# Substitutions in a minibinder against a Pyrenophora BTB domain-containing protein

The target is a BTB domain-containing protein from Pyrenophora.

Target sequence: MATNTPKKAAIMSYSPSSFLTVRVGKKNPQEFLLHEGIICARSGFFHRAMNGNWAETDQRLVTLPEDDKKVVALYVNIIYTNNIIERSTFEQDCPTHQDQILTLTKLYIFAEKMMDKGAKNKTIETLLRVIKAHSNVKGNLPNGVAVEFMYANTLKGSCGRRLMVDLWYNSNADILADILAESEIICKDFFIDLIRASSLQRPVNQRNIALISKVDMYYEV

Starting binder sequence: MSLRELFKEYKELNTKPDTKEVVLKKINIAKKIDENADEFSVDEVVDAFFGDSNVDKKDAKKLGKLMKKGIRSAAKDVLKDLEKLYKKLLKK

Here is the predicted structure of the unmutated complex.
Amino acid sequence: MATNTPKKAAIMSYSPSSFLTVRVGKKNPQEFLLHEGIICARSGFFHRAMNGNWAETDQRLVTLPEDDKKVVALYVNIIYTNNIIERSTFEQDCPTHQDQILTLTKLYIFAEKMMDKGAKNKTIETLLRVIKAHSNVKGNLPNGVAVEFMYANTLKGSCGRRLMVDLWYNSNADILADILAESEIICKDFFIDLIRASSLQRPVNQRNIALISKVDMYYEV
Amino acid sequence: MSLRELFKEYKELNTKPDTKEVVLKKINIAKKIDENADEFSVDEVVDAFFGDSNVDKKDAKKLGKLMKKGIRSAAKDVLKDLEKLYKKLLKK
């Protein structure tokens, strides 16, 4: 716990509308002191939490024990700057391309939990940008760990699932086979969606991930 | 008719507007895939998905085995969506 934030303690005691503490993780938790107005305006989760179940408020604390501190830090960056990568620890925390993809996948899922459509859309936009920057490199697509995480944490028909499938479907077939063989993907629902997309879906541009030109196809309305 | 040919016919129908006739033809193809799902060999699945590509044969067979496990379920999911669409088209 940061002992260098005396203003946080005073606010928690007497200022119910100014600041909110978000405590993340179980072991060695990290706390984020956030403007309540800003996070509640973005996040349906926090809006509901602050409207329903808070005492008159000797505590302005929300705990997220099951969430990843790095992911929450990136979400906070979105809230204050509307950016994910710029002026963050993203590149230091995610030194490999697949680490970046997995972290953005986790951020997408966290944004869904926060009921923050803008953050979901920003994460999709950023994920596509990261992948397209490596479009000519073997291993540029989400591997089995990222795909499994997406599918384990979403419902059928979600925008995130469609993006994962379209990235793989639009790849060169040689690359697809290599990535699947190396990643040992075992997610049945992903293979069902891949079969559907490759053979039974309405035609979209199908040859190259650089041809995914409409990022908003994966935005929630 | 082979799985590859069923896929090709379905993809051609996807280039057309979803009229009652087109949707019904799609339903019939998906039913054929569902009804024959256990009878498609791994080689037939590999041919249907990878027949025109430079995928290494060893990797293609590995993926073909995985995809074969999902063909029936994919056909059933598509049928569910198409039948819903067809019912909407009949109400118009």

All structures and binding effects described here are computed predictions, and none is an experimental measurement.

## Helices 1 and 4 and the loop after helix 1

Binding to the target under the binder substitutions F7L/S73R is predicted to be impaired. In the parent, here the starting design, F7 on helix 1 rests against target S199 and L200, and S73 on helix 4 lies against target I192. The mutant cannot be placed reliably on the target, so its contacts are unknown. Leucine may cover less surface than the ring, or arginine may crowd the isoleucine, but the effects cannot be separated. Neither substitution is kept.

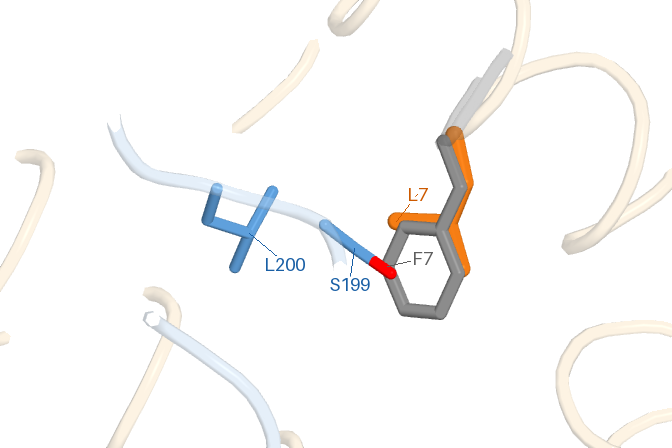
F7L beside target S199 and L200, with the old side chain in gray, the new one in orange and target residues in blue. These views use one predicted model apiece and draw its polar contacts as dashes; the description keeps to bonds found in a majority of the models.

L66A yields a looser predicted binder and is dropped. L66, on helix 4, meets the aromatic ring of target F191 in the parent. No dependable arrangement emerges for the mutant, but a methyl group is probably too short to replace this hydrophobic contact.

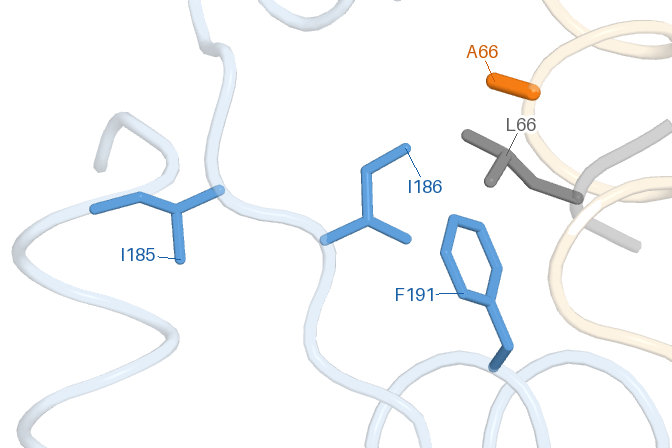
L66A with target I185, I186 and F191.

If A74P is made, the parent is expected to remain the better binder. A74 sits within helix 4, against target I192 and I195. The mutant's position is uncertain; proline lacks the amide hydrogen that a helix uses for hydrogen bonding, and it may distort the backbone just where it meets these isoleucines.

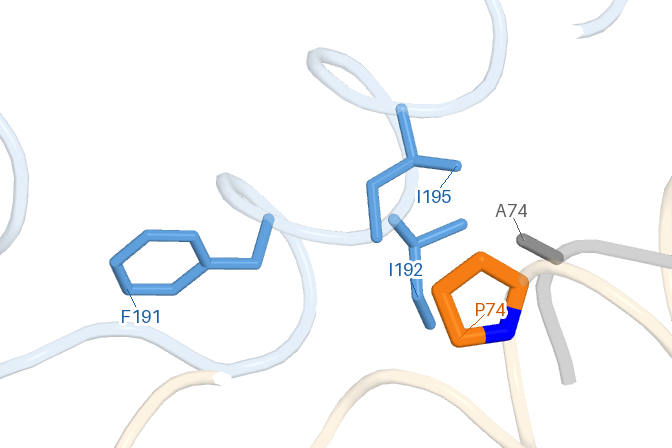
A74P with target F191, I192 and I195.

K62V/D81W gives a mutant modelled to grip the target less firmly than the parent, and it is not kept. Both positions lie on helix 4, where K62 only grazes target A181 and D81 forms a salt bridge with target R196. The new contacts are unresolved. Loss of the salt bridge is a plausible cause, although this pair does not isolate it.

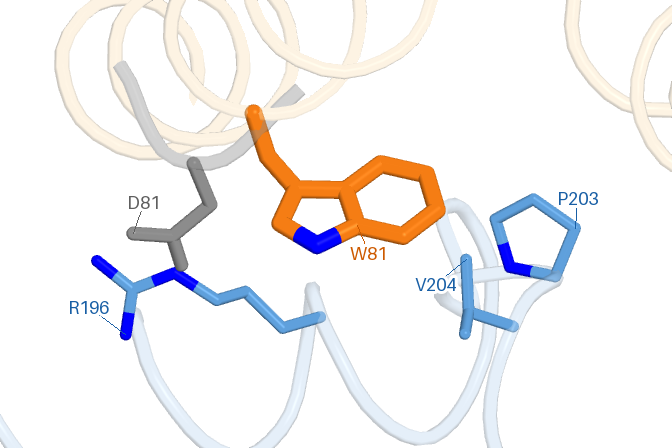
D81W with target R196, P203 and V204.

D81I alone is predicted to disfavor complex formation, so the aspartate stays. This mutant also lacks a well-defined placement. Neither isoleucine nor tryptophan can pair with the charge of target R196, which suggests that the carboxylate at binder position 81 is worth more than added hydrophobic surface.

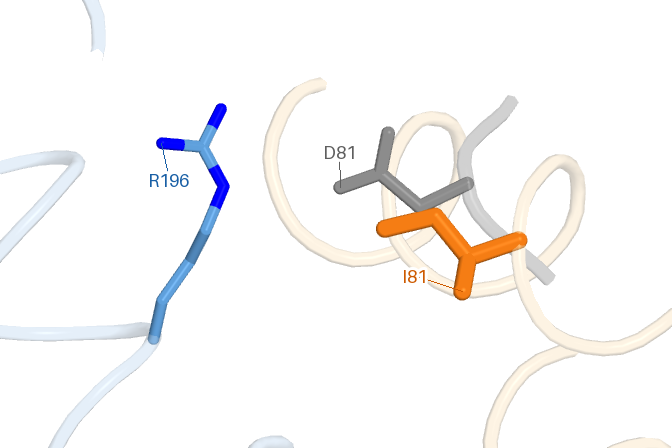
D81I with target R196.

Under A74R, computed binding is impaired and the parent is retained. A long, charged side chain replaces the methyl group facing target I192 and I195, and no reliable complex results. Together with A74P, this suggests that the site suits a small, nonpolar residue on a regular helix.

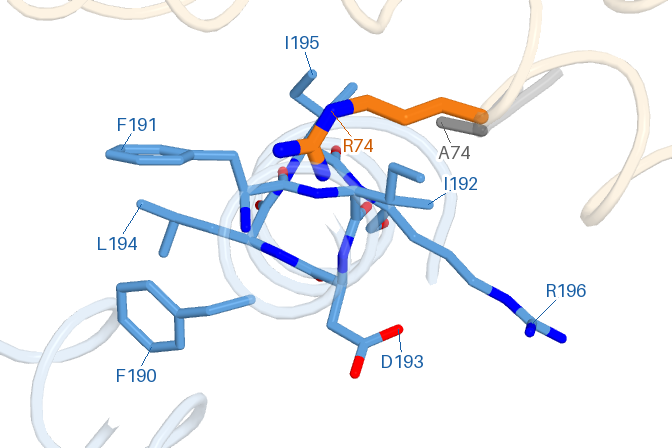
A74R laid onto the parent's pose, with target residues F190 through R196.

F7W, applied to the same parent, yields a weaker predicted binder and is discarded. Tryptophan preserves the aromatic character facing target S199 and L200, but whether it preserves those contacts cannot be determined. Its larger ring may fit poorly where phenylalanine lies. The F7L/S73R result is compatible with a preference for phenylalanine, though its second substitution clouds the comparison.

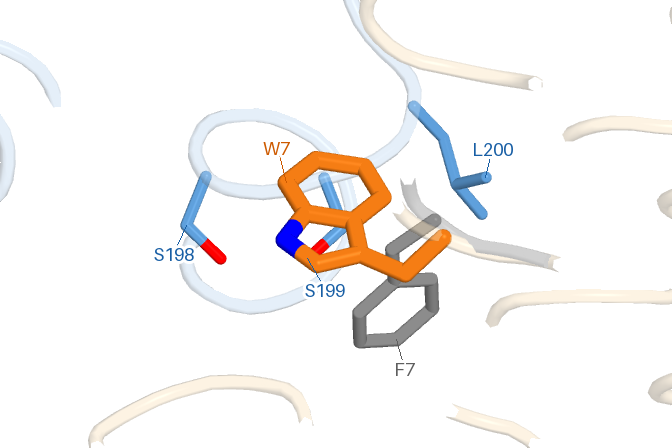
F7W laid onto the parent's pose, with target S198, S199 and L200.

If D18K is introduced, the parent is again predicted to bind better and stays in place. D18, in the loop after helix 1, makes only marginal contact with target R202. The mutant's geometry is uncertain, but reversing the charge near an arginine could turn attraction into repulsion even without close packing.

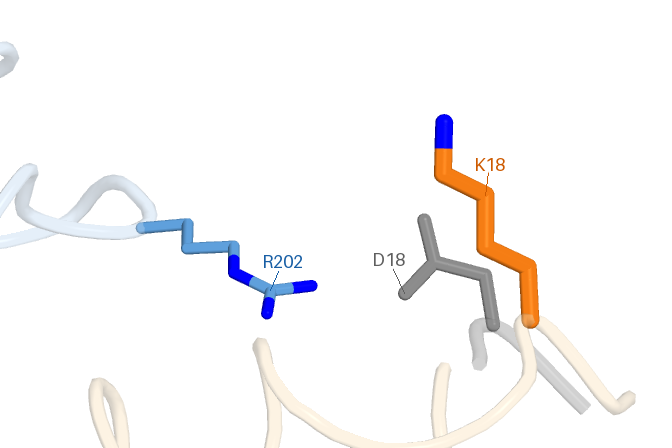
D18K with target R202.

L63F/A74P gives a mutant expected to hold the target less firmly, and neither substitution is carried forward. In the parent, L63 on helix 4 nestles among target L176, A177 and L180; the mutant has no trustworthy placement. Because A74P is unfavorable by itself, the result says little about whether this hydrophobic patch accepts phenylalanine.

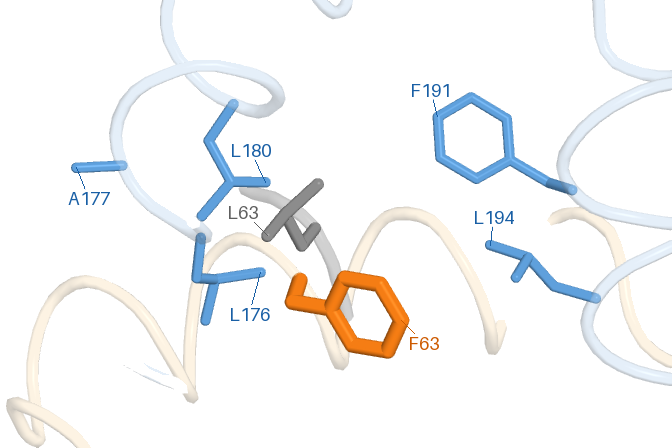
L63F with target L176, A177, L180, F191 and L194.

## Helix 4 opposite target R196

V78Q is predicted to favor complex formation by a large margin, and this mutant becomes the parent. Valine offers only nonpolar contact with target R196 and L200. Glutamine still lies against target L200 while hydrogen bonding to its backbone and to target R196. Elsewhere, binder D77 settles against target R196, and binder K11 loses its packing with target S199. The gain probably arises because the longer side chain reaches polar groups that valine cannot satisfy.

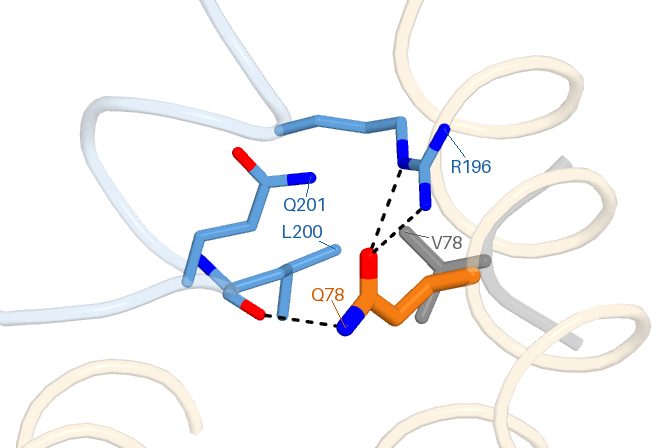
V78Q with target R196, L200 and Q201.

Predicted binding under D77E is roughly preserved, and the substitution is not adopted. D77 forms a salt bridge with target K156 and leans on target R196. Glutamate keeps both interactions and adds a salt bridge to that arginine, but it also comes close to the negatively charged target D193. The added attraction and repulsion may cancel.

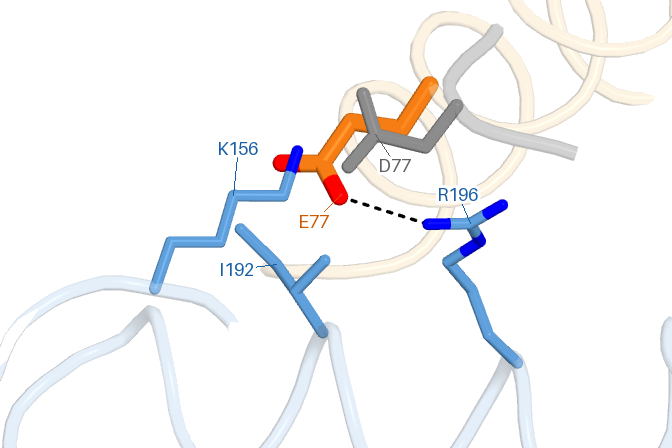
D77E with target K156, I192 and R196.

## Contacts around target R202 and A173

N14L yields a binder computed to be about equivalent to the parent, which is retained. N14, on helix 1, hydrogen bonds to the backbone of target Q201 and touches target R202. Leucine trades that bond for packing along target Q201, R202 and P203. Binder K11 and V55 gain contact with target S199 and L176, respectively, while binder F7 loses contact with target L200 and binder Y10 loses its bond to that residue's backbone. These gains and losses appear to balance.

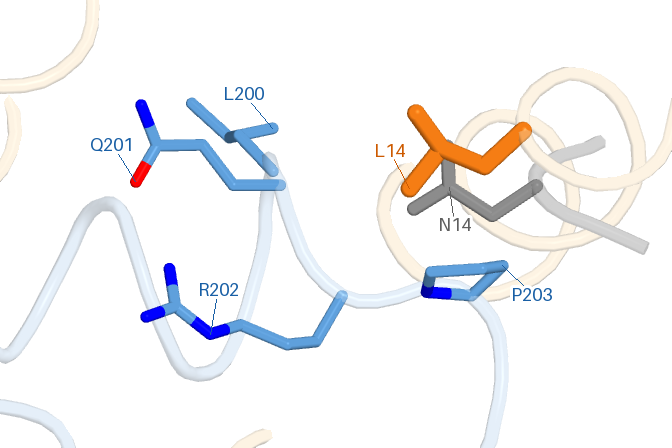
N14L with target L200, Q201, R202 and P203.

If F50Y is made, the mutant is expected to roughly match the parent, so phenylalanine stays. F50, on helix 3, only brushes target L176, whereas tyrosine sits against target A173 and L176. The site seems to have room for the hydroxyl, but the extra contact brings no evident benefit.

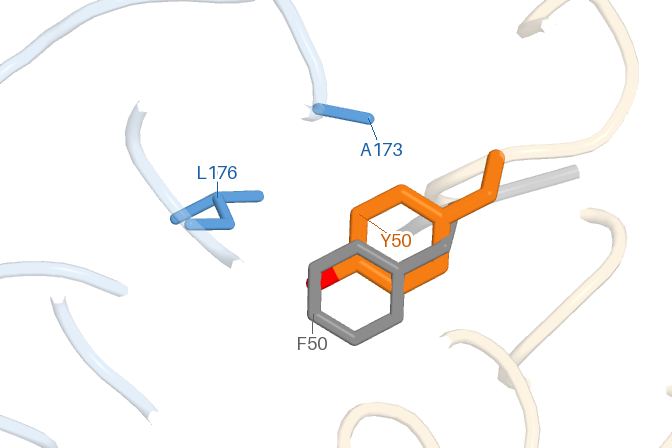
F50Y with target A173 and L176.

N54G gives a mutant modelled to grip the target about as firmly as the parent, and it is not kept. The loop residue N54 has slight contact with target D174, and glycine has no persistent contact with the target. The asparagine side chain probably contributes little to the interface.

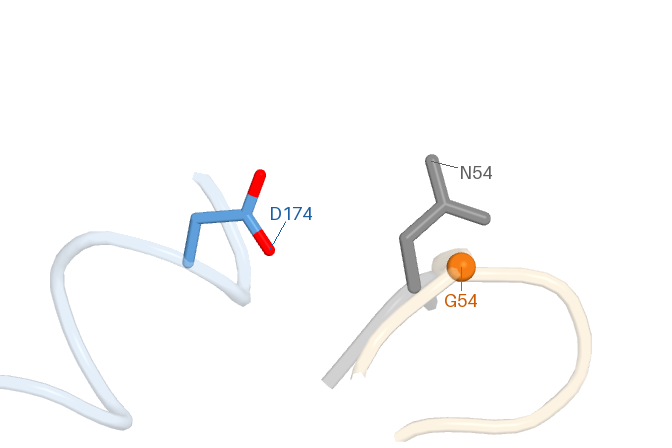
N54G with target D174.

N14K is predicted to disfavor complex formation and is dropped. Lysine loses the hydrogen bond to the backbone of target Q201, although it lies along target Q201 and R202 and bonds to the backbone of the latter. Leucine gives up the same bond without a net penalty, so that loss alone is an unlikely explanation. The positive charge may be the difficulty, since it arrives beside target R202, which already has binder K26 nearby.

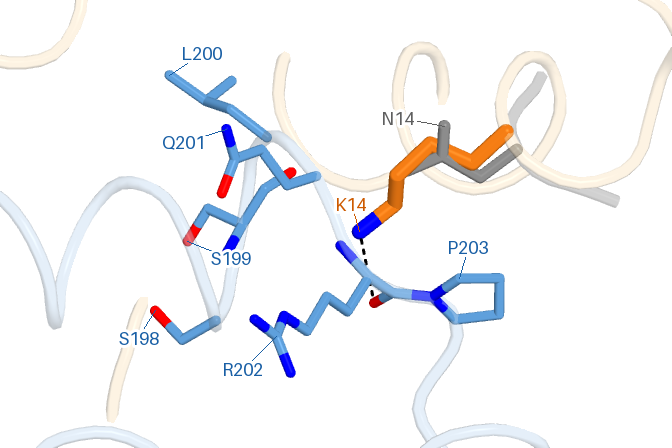
N14K with target residues S198 through P203.

## Helix 4 and its preceding loop

Binding under K69P is predicted to improve, and the substitution joins V78Q in the parent. K69, on helix 4, scarcely reaches target K188, and proline makes no lasting target contact in this mutant. Elsewhere, binder K11 regains its packing with target S199, and binder L66 gains contact with target S183. The local contacts do not explain the improvement. Proline may restrain or bend the backbone in a way that seats its neighbors better, in contrast to its apparent effect at the closely packed binder position 74.

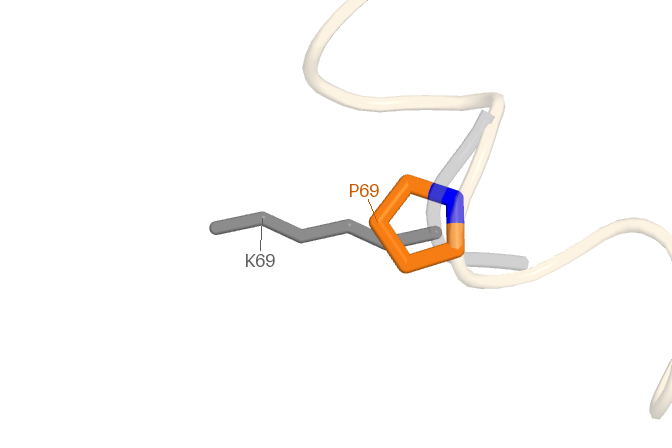
K69P, with no target residue near enough to be drawn.

V55S/G70A, applied to this parent, yields a tighter predicted binder, and both substitutions are carried forward. In the loop, serine keeps valine's contact with target A173 and adds a hydrogen bond to its backbone. On helix 4, G70 only skims target I192 and I195, whereas alanine fits against target F191 and I192. Binder L66 and M67 also gain contact with target F191, binder A74 gains contact with target I192, and binder D77 is no longer close to target D193. Alanine may fill a small gap and steady the helix while serine anchors the loop, but neither is tested alone, so the credit cannot be divided.

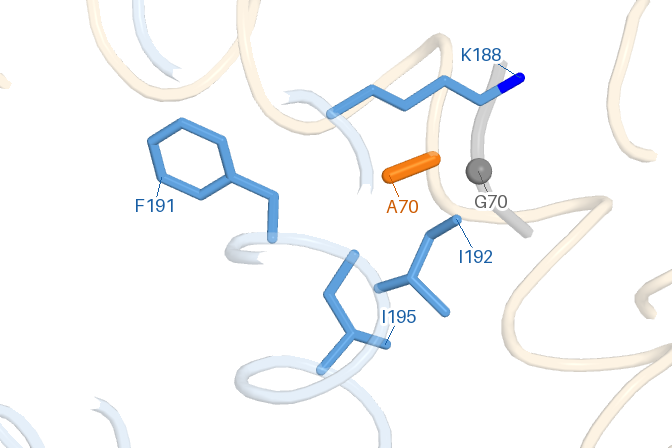
G70A with target K188, F191, I192 and I195.

If L63M/D77E is introduced, the mutant is expected to bind about as well as the parent, which is retained. L63 touches target A173, L176, A177 and L180; methionine keeps target L176 and otherwise shifts to target I179 and F191. E77 again bridges target K156 and R196 while approaching target D193, and binder A70 gains contact with target K188. Since D77E is about neutral in an earlier parent, methionine probably exchanges one set of hydrophobic contacts for a comparable one.

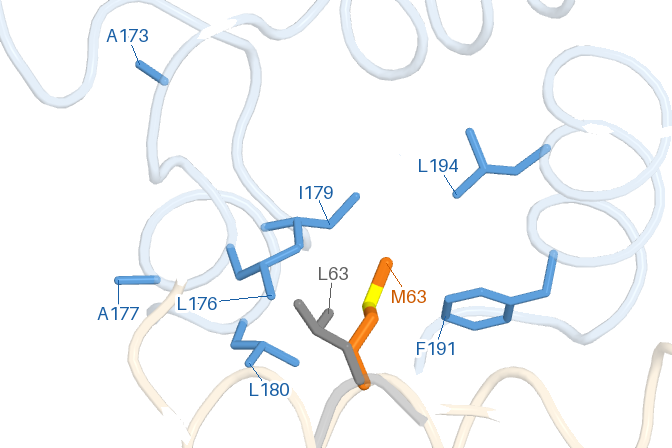
L63M with target A173, L176, A177, I179, L180, F191 and L194.

## The interface as a whole

The best design overall is V55S/K69P/G70A/V78Q. It is predicted to bind far better than the starting design, and its interface is modelled with confidence.

Final binder sequence: MSLRELFKEYKELNTKPDTKEVVLKKINIAKKIDENADEFSVDEVVDAFFGDSNSDKKDAKKLGKLMKPAIRSAAKDQLKDLEKLYKKLLKK

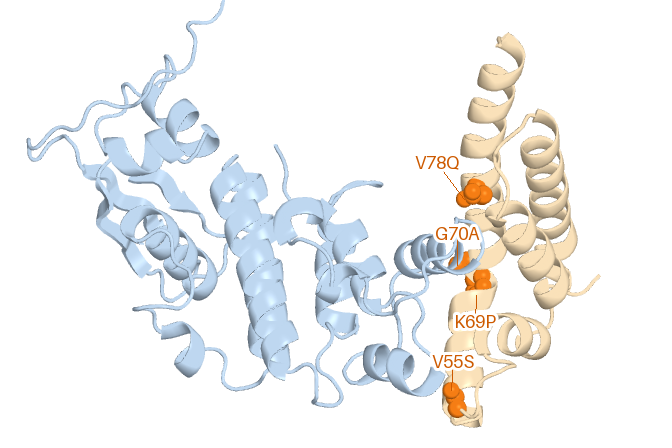
The whole final complex, with the target in pale blue, the binder in pale orange and the side chains that differ from the start as orange spheres.

The predictions favor a binder whose helix 4 lays nonpolar side chains across target L176, L180, F191, I192 and I195. Binder L63, L66 and M67 supply the longer groups, with methionine apparently tolerated at position 63, while alanine suits the close approach at positions 70 and 74. Further along the helix, the preference turns polar. Acidic residues at binder positions 77 and 81 pair with target K156 and R196, and glutamine at 78, the source of the largest predicted gain, hydrogen bonds to target R196 and the backbone of target L200.

On either side, the favored design engages the target's backbone. Binder S55 bonds to target A173, and binder Y10 and N14 bond to target L200 and Q201, with binder F7 packed alongside. Binder position 14 accepts either asparagine or leucine. In the final complex, binder D18 forms a salt bridge with target R202, and the backbone of binder P69 hydrogen bonds to target K188.

The predictions argue against adding positive charge near target R202, replacing binder D81 with a hydrophobic residue, trimming binder L66 to alanine or enlarging binder F7 to tryptophan. Proline has to be judged by site: it is favored at binder position 69, whereas position 74, facing the target's isoleucines, does better with alanine than with either proline or arginine.